Nanobody variants against ribosome maturation factor RimP

Target, RimP from Actinomycetaceae: MAHPARDARLEELLGPVVAREDLELDTVVRTRSGGTPLVRVTVDTPLVEGAGEQARVDSDTLAAVSRAVSAALDRADPIDGEYLLEVSTPGAERELTEPRHWKRQVGLPVRVKLRDGGHVSGRVRAADDVSATLETDGGTTTIEYANMKKARARVELGSKD

Starting nanobody, numbered sequentially along the chain: QVQLVETGGGLVQPGGSLRLSCTASGFTLNNYEMNWVRQAPGKGLEWLSGILAGKNVAYYADSVKGRFTISRDNAKNTLYLQMNSLQPDDTAVYFCAKARPDIPGPYDFSGFDIWGQGTQVTVSS

Modelled complex:
Amino acid sequence: MAHPARDARLEELLGPVVAREDLELDTVVRTRSGGTPLVRVTVDTPLVEGAGEQARVDSDTLAAVSRAVSAALDRADPIDGEYLLEVSTPGAERELTEPRHWKRQVGLPVRVKLRDGGHVSGRVRAADDVSATLETDGGTTTIEYANMKKARARVELGSKD
Amino acid sequence: QVQLVETGGGLVQPGGSLRLSCTASGFTLNNYEMNWVRQAPGKGLEWLSGILAGKNVAYYADSVKGRFTISRDNAKNTLYLQMNSLQPDDTAVYFCAKARPDIPGPYDFSGFDIWGQGTQVTVSS
């Protein structure tokens, strides 16, 4: 699923750079901050399937990968003019747009807007490359990613009320 | 004599904004990686954001990504933290800190050699 302003060329360039820092590149988005071009690089720890809660990126690692990304962009010079660079991790209520995002969410709550206009909230029981299985108040349901319009991680299922 | 002085803290309602300032004396901010750190009541230190020496490159903890923005004004030798969408759990004393060159980063905070005295931010109805 396409996201506005994601830059696949920069993601291809920076994926190996981030991997050398023992991290996984999530996205590279081009946008603007107050009229100035902004490149926002989102990184995460490598997915460990079956590990439950995934490790967090600590501040030392963020600093190191930020220096590596900055150096790689300086060498490749792929962007005309001056720009701002931001490096961060995904937020706690990230949008889930790829199977790996869903696999990270196993055991944790989500909210899904279906393409037919319905909504489903629940805790992810399992996720594979084509679908996720949710535990909801009404029982277990499996939803193919293709039938999802939008999906988002939630911090706590019980707090939705 | 080197020092960092934070200003701009105060009381703000949930959803509000504040801009913190951190003015350096005795050294040039742009030559060093600069950081913001906070300590909530009864909690340990939490690193929030850093900015690289001499570059427009910033990095953020996930708890503040999208809400906080670090920046620097070299003419005023001042570091800023723009805080938007503030919530009660952002209540803390906020510090700016200078990283040592060539020292492992701020995770255990031993890599910071100059700290400000902090400014209180309280987010409450």
């Amino acid at each position: 699923m396409a996201h506005p302003a994601r830059d696949a060329r920069l993601e291809e360039l920076l994926g190996p750079v981030v991997a050398r820092e023992d991290l996984e590149l999530d996205t590279v988005v081009r946008t603007r901050s107050g009229g100035t071009p902004l490149v926002r690089v989102t990184v995460d720890t490598p997915l460990v399937e079956g590990a439950g809660e995934q490790a967090r990126v600590d501040s030392d690692t963020l600093a190191a990968v930020s220096r590596a990304v900055s150096a790689a962009l300086d060498r490749a010079d792929p962007i005309d003019g001056e720009y701002l660079l931001e490096v961060s991790t995904p937020g706690a209520e990230r949008e889930l747009t790829e199977p790996r995002h869903w696999k990270r969410q196993v055991g944790l709550p989500v909210r899904v807007k279906l393409r037919d206009g319905g909504h489903v909230s629940g805790r992810v029981r399992a996720a594979d490359d084509v679908s996720a299985t949710l535990e909801t108040d009404g029982g277990t349901t499996t939803i193919e990613y293709a039938n999802m319009k939008k999906a988002r991680a939630r911090v706590e299922l019980g707090s939705k009320d | 004599q080197v020092q960092l002085v934070e200003t701009g803290g105060g009381l703000v309602q949930p959803g509000g904004s504040l801009r913190l300032s951190c003015t350096a004396s005795g050294f040039t901010l742009n030559n060093y990686e600069m950081n913001w750190v906070r300590q909530a009541p009864g909690k340990g230190l939490e690193w929030l954001s850093g900015i690289l020496a001499g570059k427009n490159v910033a990095y953020y903890a996930d708890s503040v990504k999208g809400r906080f923005t670090i920046s620097r004004d070299n003419a005023k030798n001042t570091l800023y933290l723009q805080m938007n969408s503030l919530q009660p759990d952002d209540t803390a004393v906020y510090f700016c800190a200078k990283a040592r060159p060539d020292i492992p980063g701020p995770y255990d905070f031993s890599g910071f050699d100059i700290w400000g005295q902090g400014t209180q931010v309280t987010v409450s109805s």

Every structure and binding outcome here was computed, not measured.

Step 1. The binder carrying E33D was predicted to outperform the starting design. Both glutamate and aspartate at this CDR1 position formed a salt bridge with target R67, while binder K55 lost its hydrogen bond to target S70. Aspartate is one methylene shorter and may have held the charge in place with less flexibility, though the contacts alone did not explain the gain. This variant became the baseline.

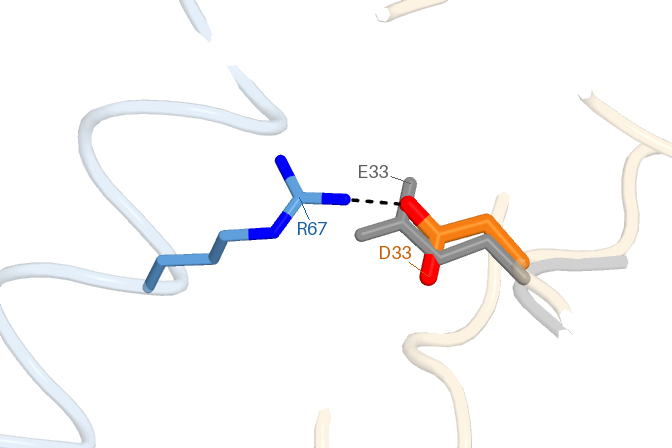
E33D beside target R67, with the old side chain in gray, the new one in orange and the target residue in blue. Each close-up shows one of several predicted models, with close polar atoms joined by dashes; the description keeps to bonds found in a majority of the models.

Step 2. With P104G+G105N+P106S, predicted engagement of the target strengthened. All three CDR3 positions lay near target D60, which residue 104 only grazed before and after. G105 had hydrogen-bonded to D60 through its backbone, whereas N105 packed against it, and S106 made a backbone hydrogen bond where proline had offered a glancing touch. Binder V57 lost its packing against target S66. No single mutation could be credited, and all three were carried forward.

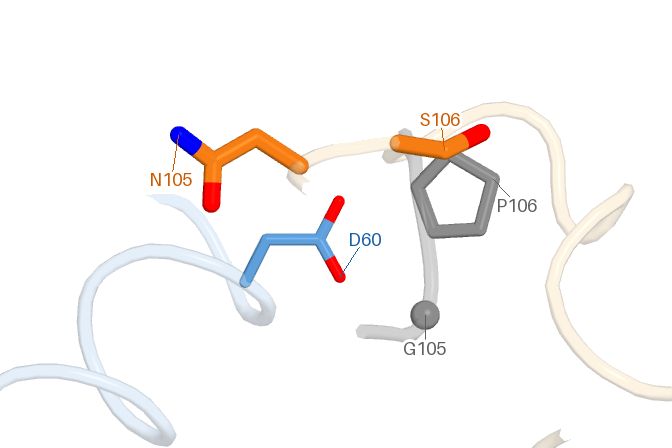
G105N and P106S near target D60, with the old binder overlaid on the new pose.

Step 3. Put simply, S106P made the binder stick far less tightly in the prediction. The restored proline rested against target D60 but lost serine's backbone hydrogen bond to it. Proline has no amide hydrogen to donate and also restricts the loop's shape, either of which could explain why it suited this acidic site poorly. The baseline kept S106.

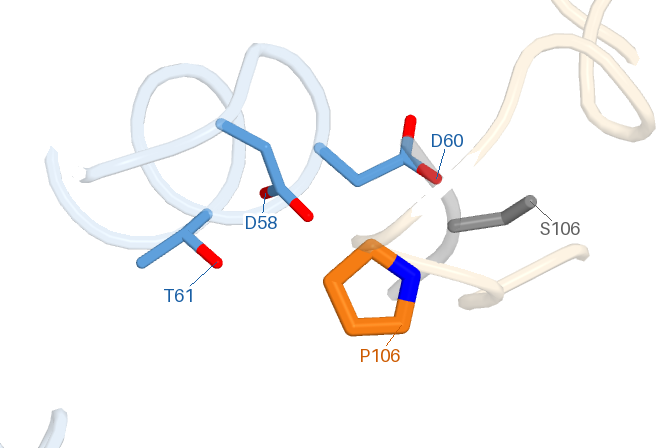
S106P near target D58, D60 and T61, with the old binder overlaid on the new pose.

Step 4. Checked in silico, G104P+Y107G looked like an upgrade. In CDR3, P104 packed against target D60, which glycine had only brushed, while G107 kept a faint contact in place of tyrosine's backbone hydrogen bond to D60. Binder N105 traded its packing on D60 for a hydrogen bond to target S59. Stiffening one position and loosening another may have seated the loop better. Both mutations entered the baseline.

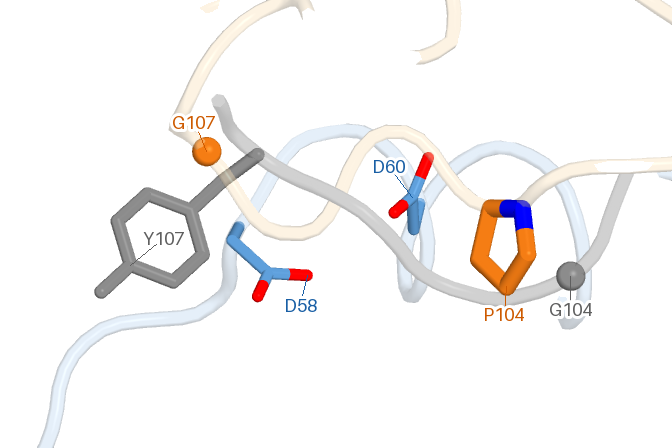
G104P and Y107G near target D58 and D60.

Step 5. V57Q was predicted to weaken binding sharply. This CDR2 valine had packed against target L85, between binder N56 and A58, whose backbones paired with the target strand. The variant could not be placed reliably, so its contacts were unknown. A longer, polar glutamine probably fitted this spot less well than a compact, strand-favoring valine. V57 stayed.

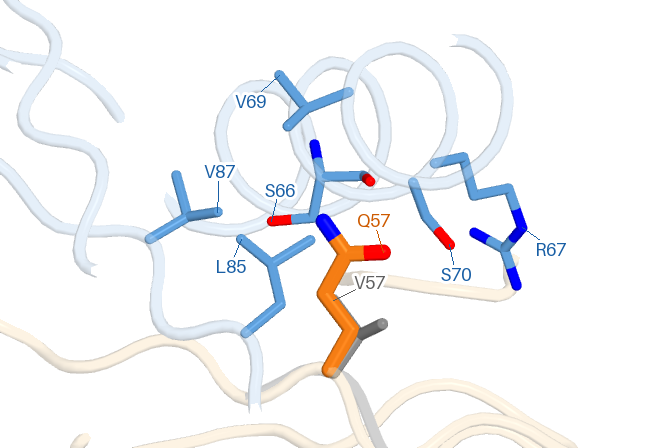
V57Q overlaid on the earlier pose, near target S66, R67, V69, S70, L85 and V87.

Step 6. N56D+P104A+S106I was evaluated, and the binder was predicted to bind far more weakly than the baseline. In CDR2, N56 had packed against target L84 and paired backbones with L85. In CDR3, P104 had leaned on target D60 and S106 had hydrogen-bonded to it. No dependable complex emerged for the variant. A new charge beside leucine, reduced packing or a bulky branch in the loop could each have contributed. None was kept.

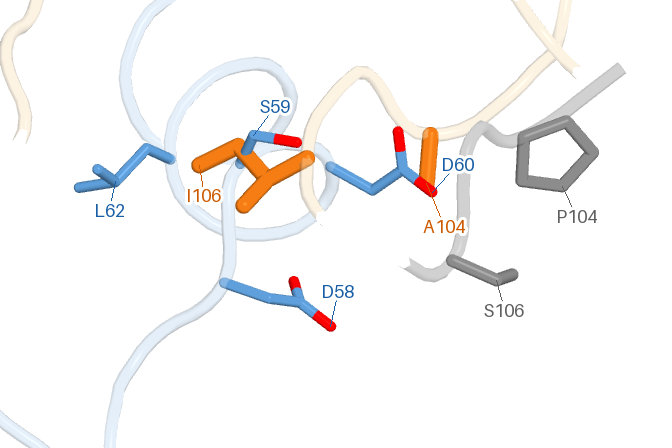
P104A and S106I overlaid on the earlier pose, near target D58, S59, D60 and L62.

Step 7. The binder carrying L52Y fell far short of the baseline in predicted binding. This CDR2 leucine had lain against S66 and R67 on the target helix, and with tyrosine the binding arrangement became uncertain. The larger, rigid ring may not have fitted against the helix. The baseline retained L52.

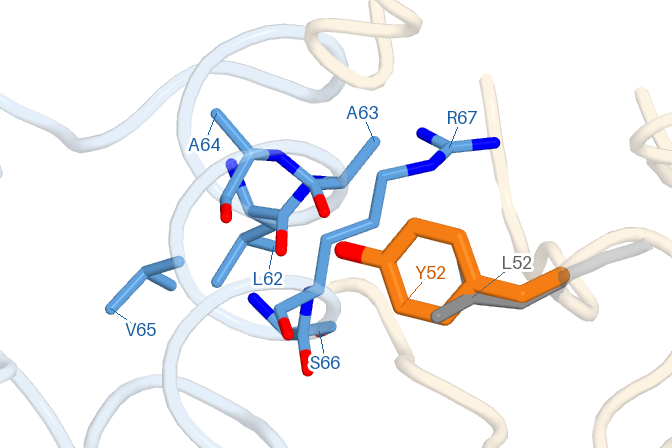
L52Y overlaid on the earlier pose, beside target residues L62 through R67.

Step 8. Modelled engagement of the target by the N56Y+Y59I variant waned. Both CDR2 positions kept their partners: Y56 packed against target L84 and paired backbones with L85, and I59 still met target L62, A63 and V87. Binder N105 lost its hydrogen bond to target S59. Isoleucine may have covered the hydrophobic patch less fully than the aromatic ring, but this step alone could not separate the two mutations. The pair was set aside.

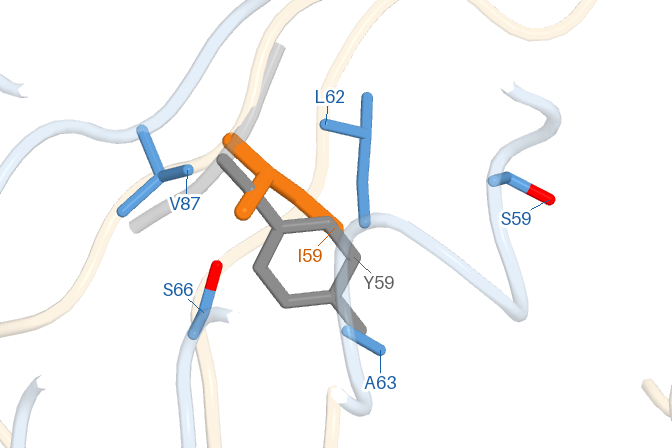
Y59I among target S59, L62, A63, S66 and V87.

Step 9. In short, D33E+P104Y was expected to make the binder stick less tightly. E33 preserved the CDR1 salt bridge with target R67, and Y104 in CDR3 packed against that same arginine instead of target D60. Binder K55 regained its hydrogen bond to target S70, while N105 lost its bond to target S59. The result agreed with the earlier preference for D33, although the tyrosine may also have cost something. The baseline stood.

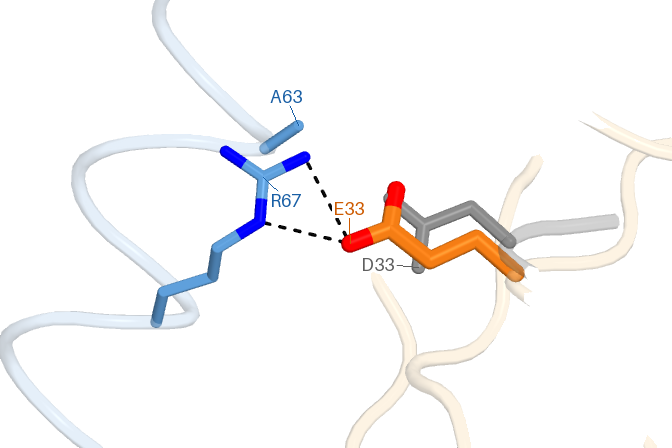
D33E beside target A63 and R67.

Step 10. Checked computationally, N56Y alone looked like a wash. Like asparagine, tyrosine packed against target L84 and kept the backbone hydrogen bond with L85, a bond that needs no particular side chain. This tolerance pointed to Y59I as the likelier cause of the loss in step 8. N56 remained in the baseline.

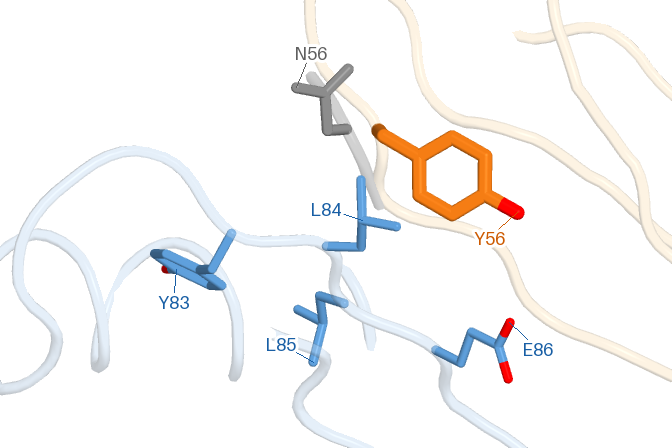
N56Y alongside target Y83, L84, L85 and E86.

Step 11. L52Q+P104Y greatly weakened predicted binding. L52 had rested against target S66 and R67, and P104 against target D60, but the variant gave no trustworthy placement to compare. Because the complex had survived P104Y in step 9, suspicion fell more on the polar replacement of leucine, though that mutation was not isolated. Both were dropped.

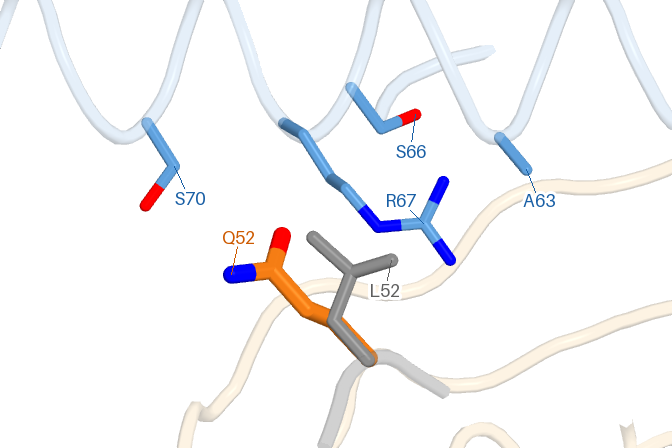
L52Q near target A63, S66, R67 and S70.

Step 12. On evaluation, D33E+N56L+V57W was predicted to bind much more weakly than the baseline. The original residues had supplied the salt bridge to target R67 and contacts with target L84 and L85, and the new complex was too uncertain to read. Since E33 and a larger residue at 56 had each allowed a defined interface before, crowding by tryptophan was a plausible cause. The baseline was unchanged.

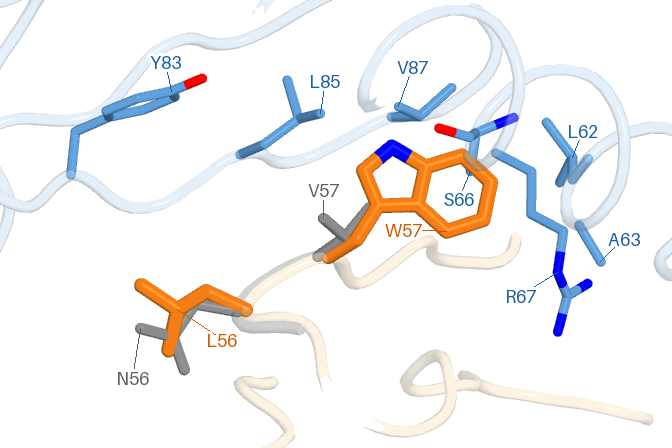
V57W and N56L overlaid on the earlier pose, near target residues including S66, Y83, L85 and V87.

Step 13. The binder carrying A53G+P104V+N105G underperformed the baseline in computed binding. Position 53 in CDR2 had no consistent target contact with either residue. V104 only skimmed target D60, and G105 lost both the hydrogen bond to target S59 and the backbone bond to D60, although binder G107 gained a backbone bond to D60. Looser contact and the flexibility of the added glycines may have outweighed that gain. None was carried forward.

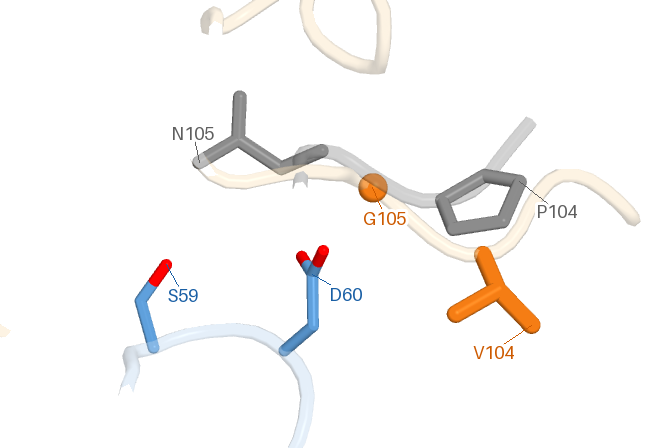
N105G and P104V near target S59 and D60.

Step 14. Predicted engagement of the target by the P104R variant stayed about the same. Arginine made only light contact with target D60 and A64, forming no salt bridge, and binder N105 lost its hydrogen bond to target S59. Neither that bond nor the proline's packing therefore seemed essential, unless positive charge near D60 made up for them. P104 was retained.

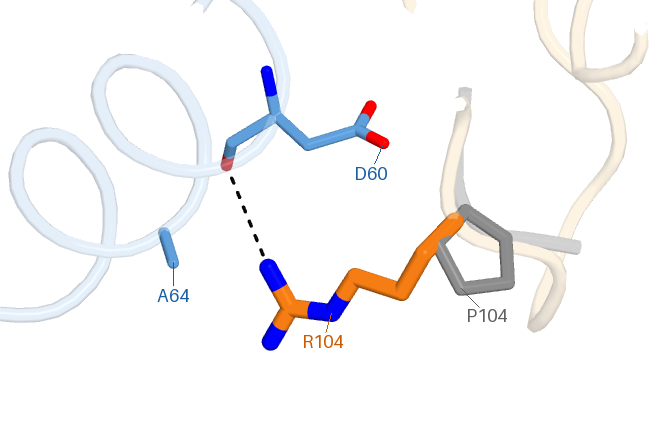
P104R near target D60 and A64.

Step 15. V57W weakened modelled binding severely. Valine's packing against target L85 gave way to a complex that could not be modelled with confidence, so this mutation alone could have accounted for the loss in step 12. Polar glutamine and aromatic tryptophan had both failed here, suggesting limited room or a need for valine's branched shape. The baseline kept V57.

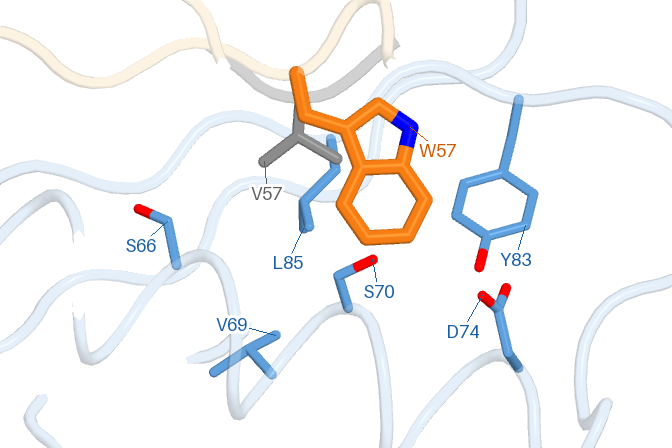
V57W near target S66, V69, S70, D74, Y83 and L85.

The best design overall was the baseline set in step 4, which differed from the start by E33D+G105N+P106S+Y107G, position 104 having returned to proline. It was predicted to bind far better than the start, with moderate confidence in its modelled interface.

Final nanobody: QVQLVETGGGLVQPGGSLRLSCTASGFTLNNYDMNWVRQAPGKGLEWLSGILAGKNVAYYADSVKGRFTISRDNAKNTLYLQMNSLQPDDTAVYFCAKARPDIPNSGDFSGFDIWGQGTQVTVSS

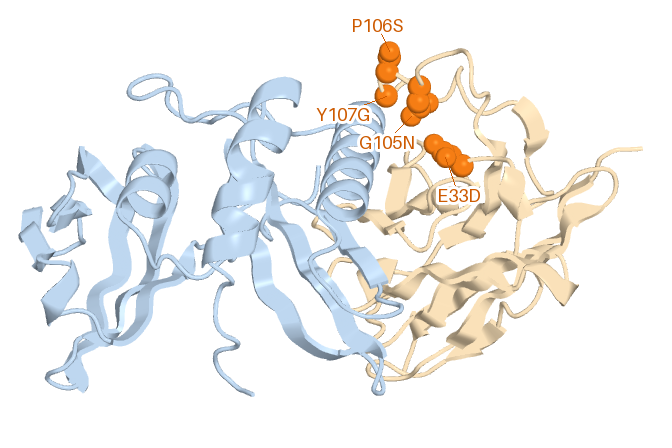
The whole final complex, with the target in pale blue, the binder in pale orange and side chains that differ from the start as orange spheres.

The predictions favored a binder that paired backbones with the target strand at L85 and V87, through binder N56, A58 and Y60. Position 56 accepted asparagine or tyrosine, but nearby positions appeared to need a closer fit: compact valine at 57 against target L85, leucine at 52 against target S66 and R67, and probably an aromatic ring at 59 over target L62, A63 and V87. Opposite charges met along the helix, with binder D33 preferred over glutamate at target R67, and binder K55 facing target D74. Framework W47, D62 and K65 added contacts but were never varied.

At target D60, the predictions favored a CDR3 loop able to offer backbone hydrogen bonds, as N105 and S106 did, with some latitude at 104. They argued most clearly against proline at 106, longer or bulkier side chains at 57 and tyrosine at 52, and more tentatively against glutamine at 52 and isoleucine at 59.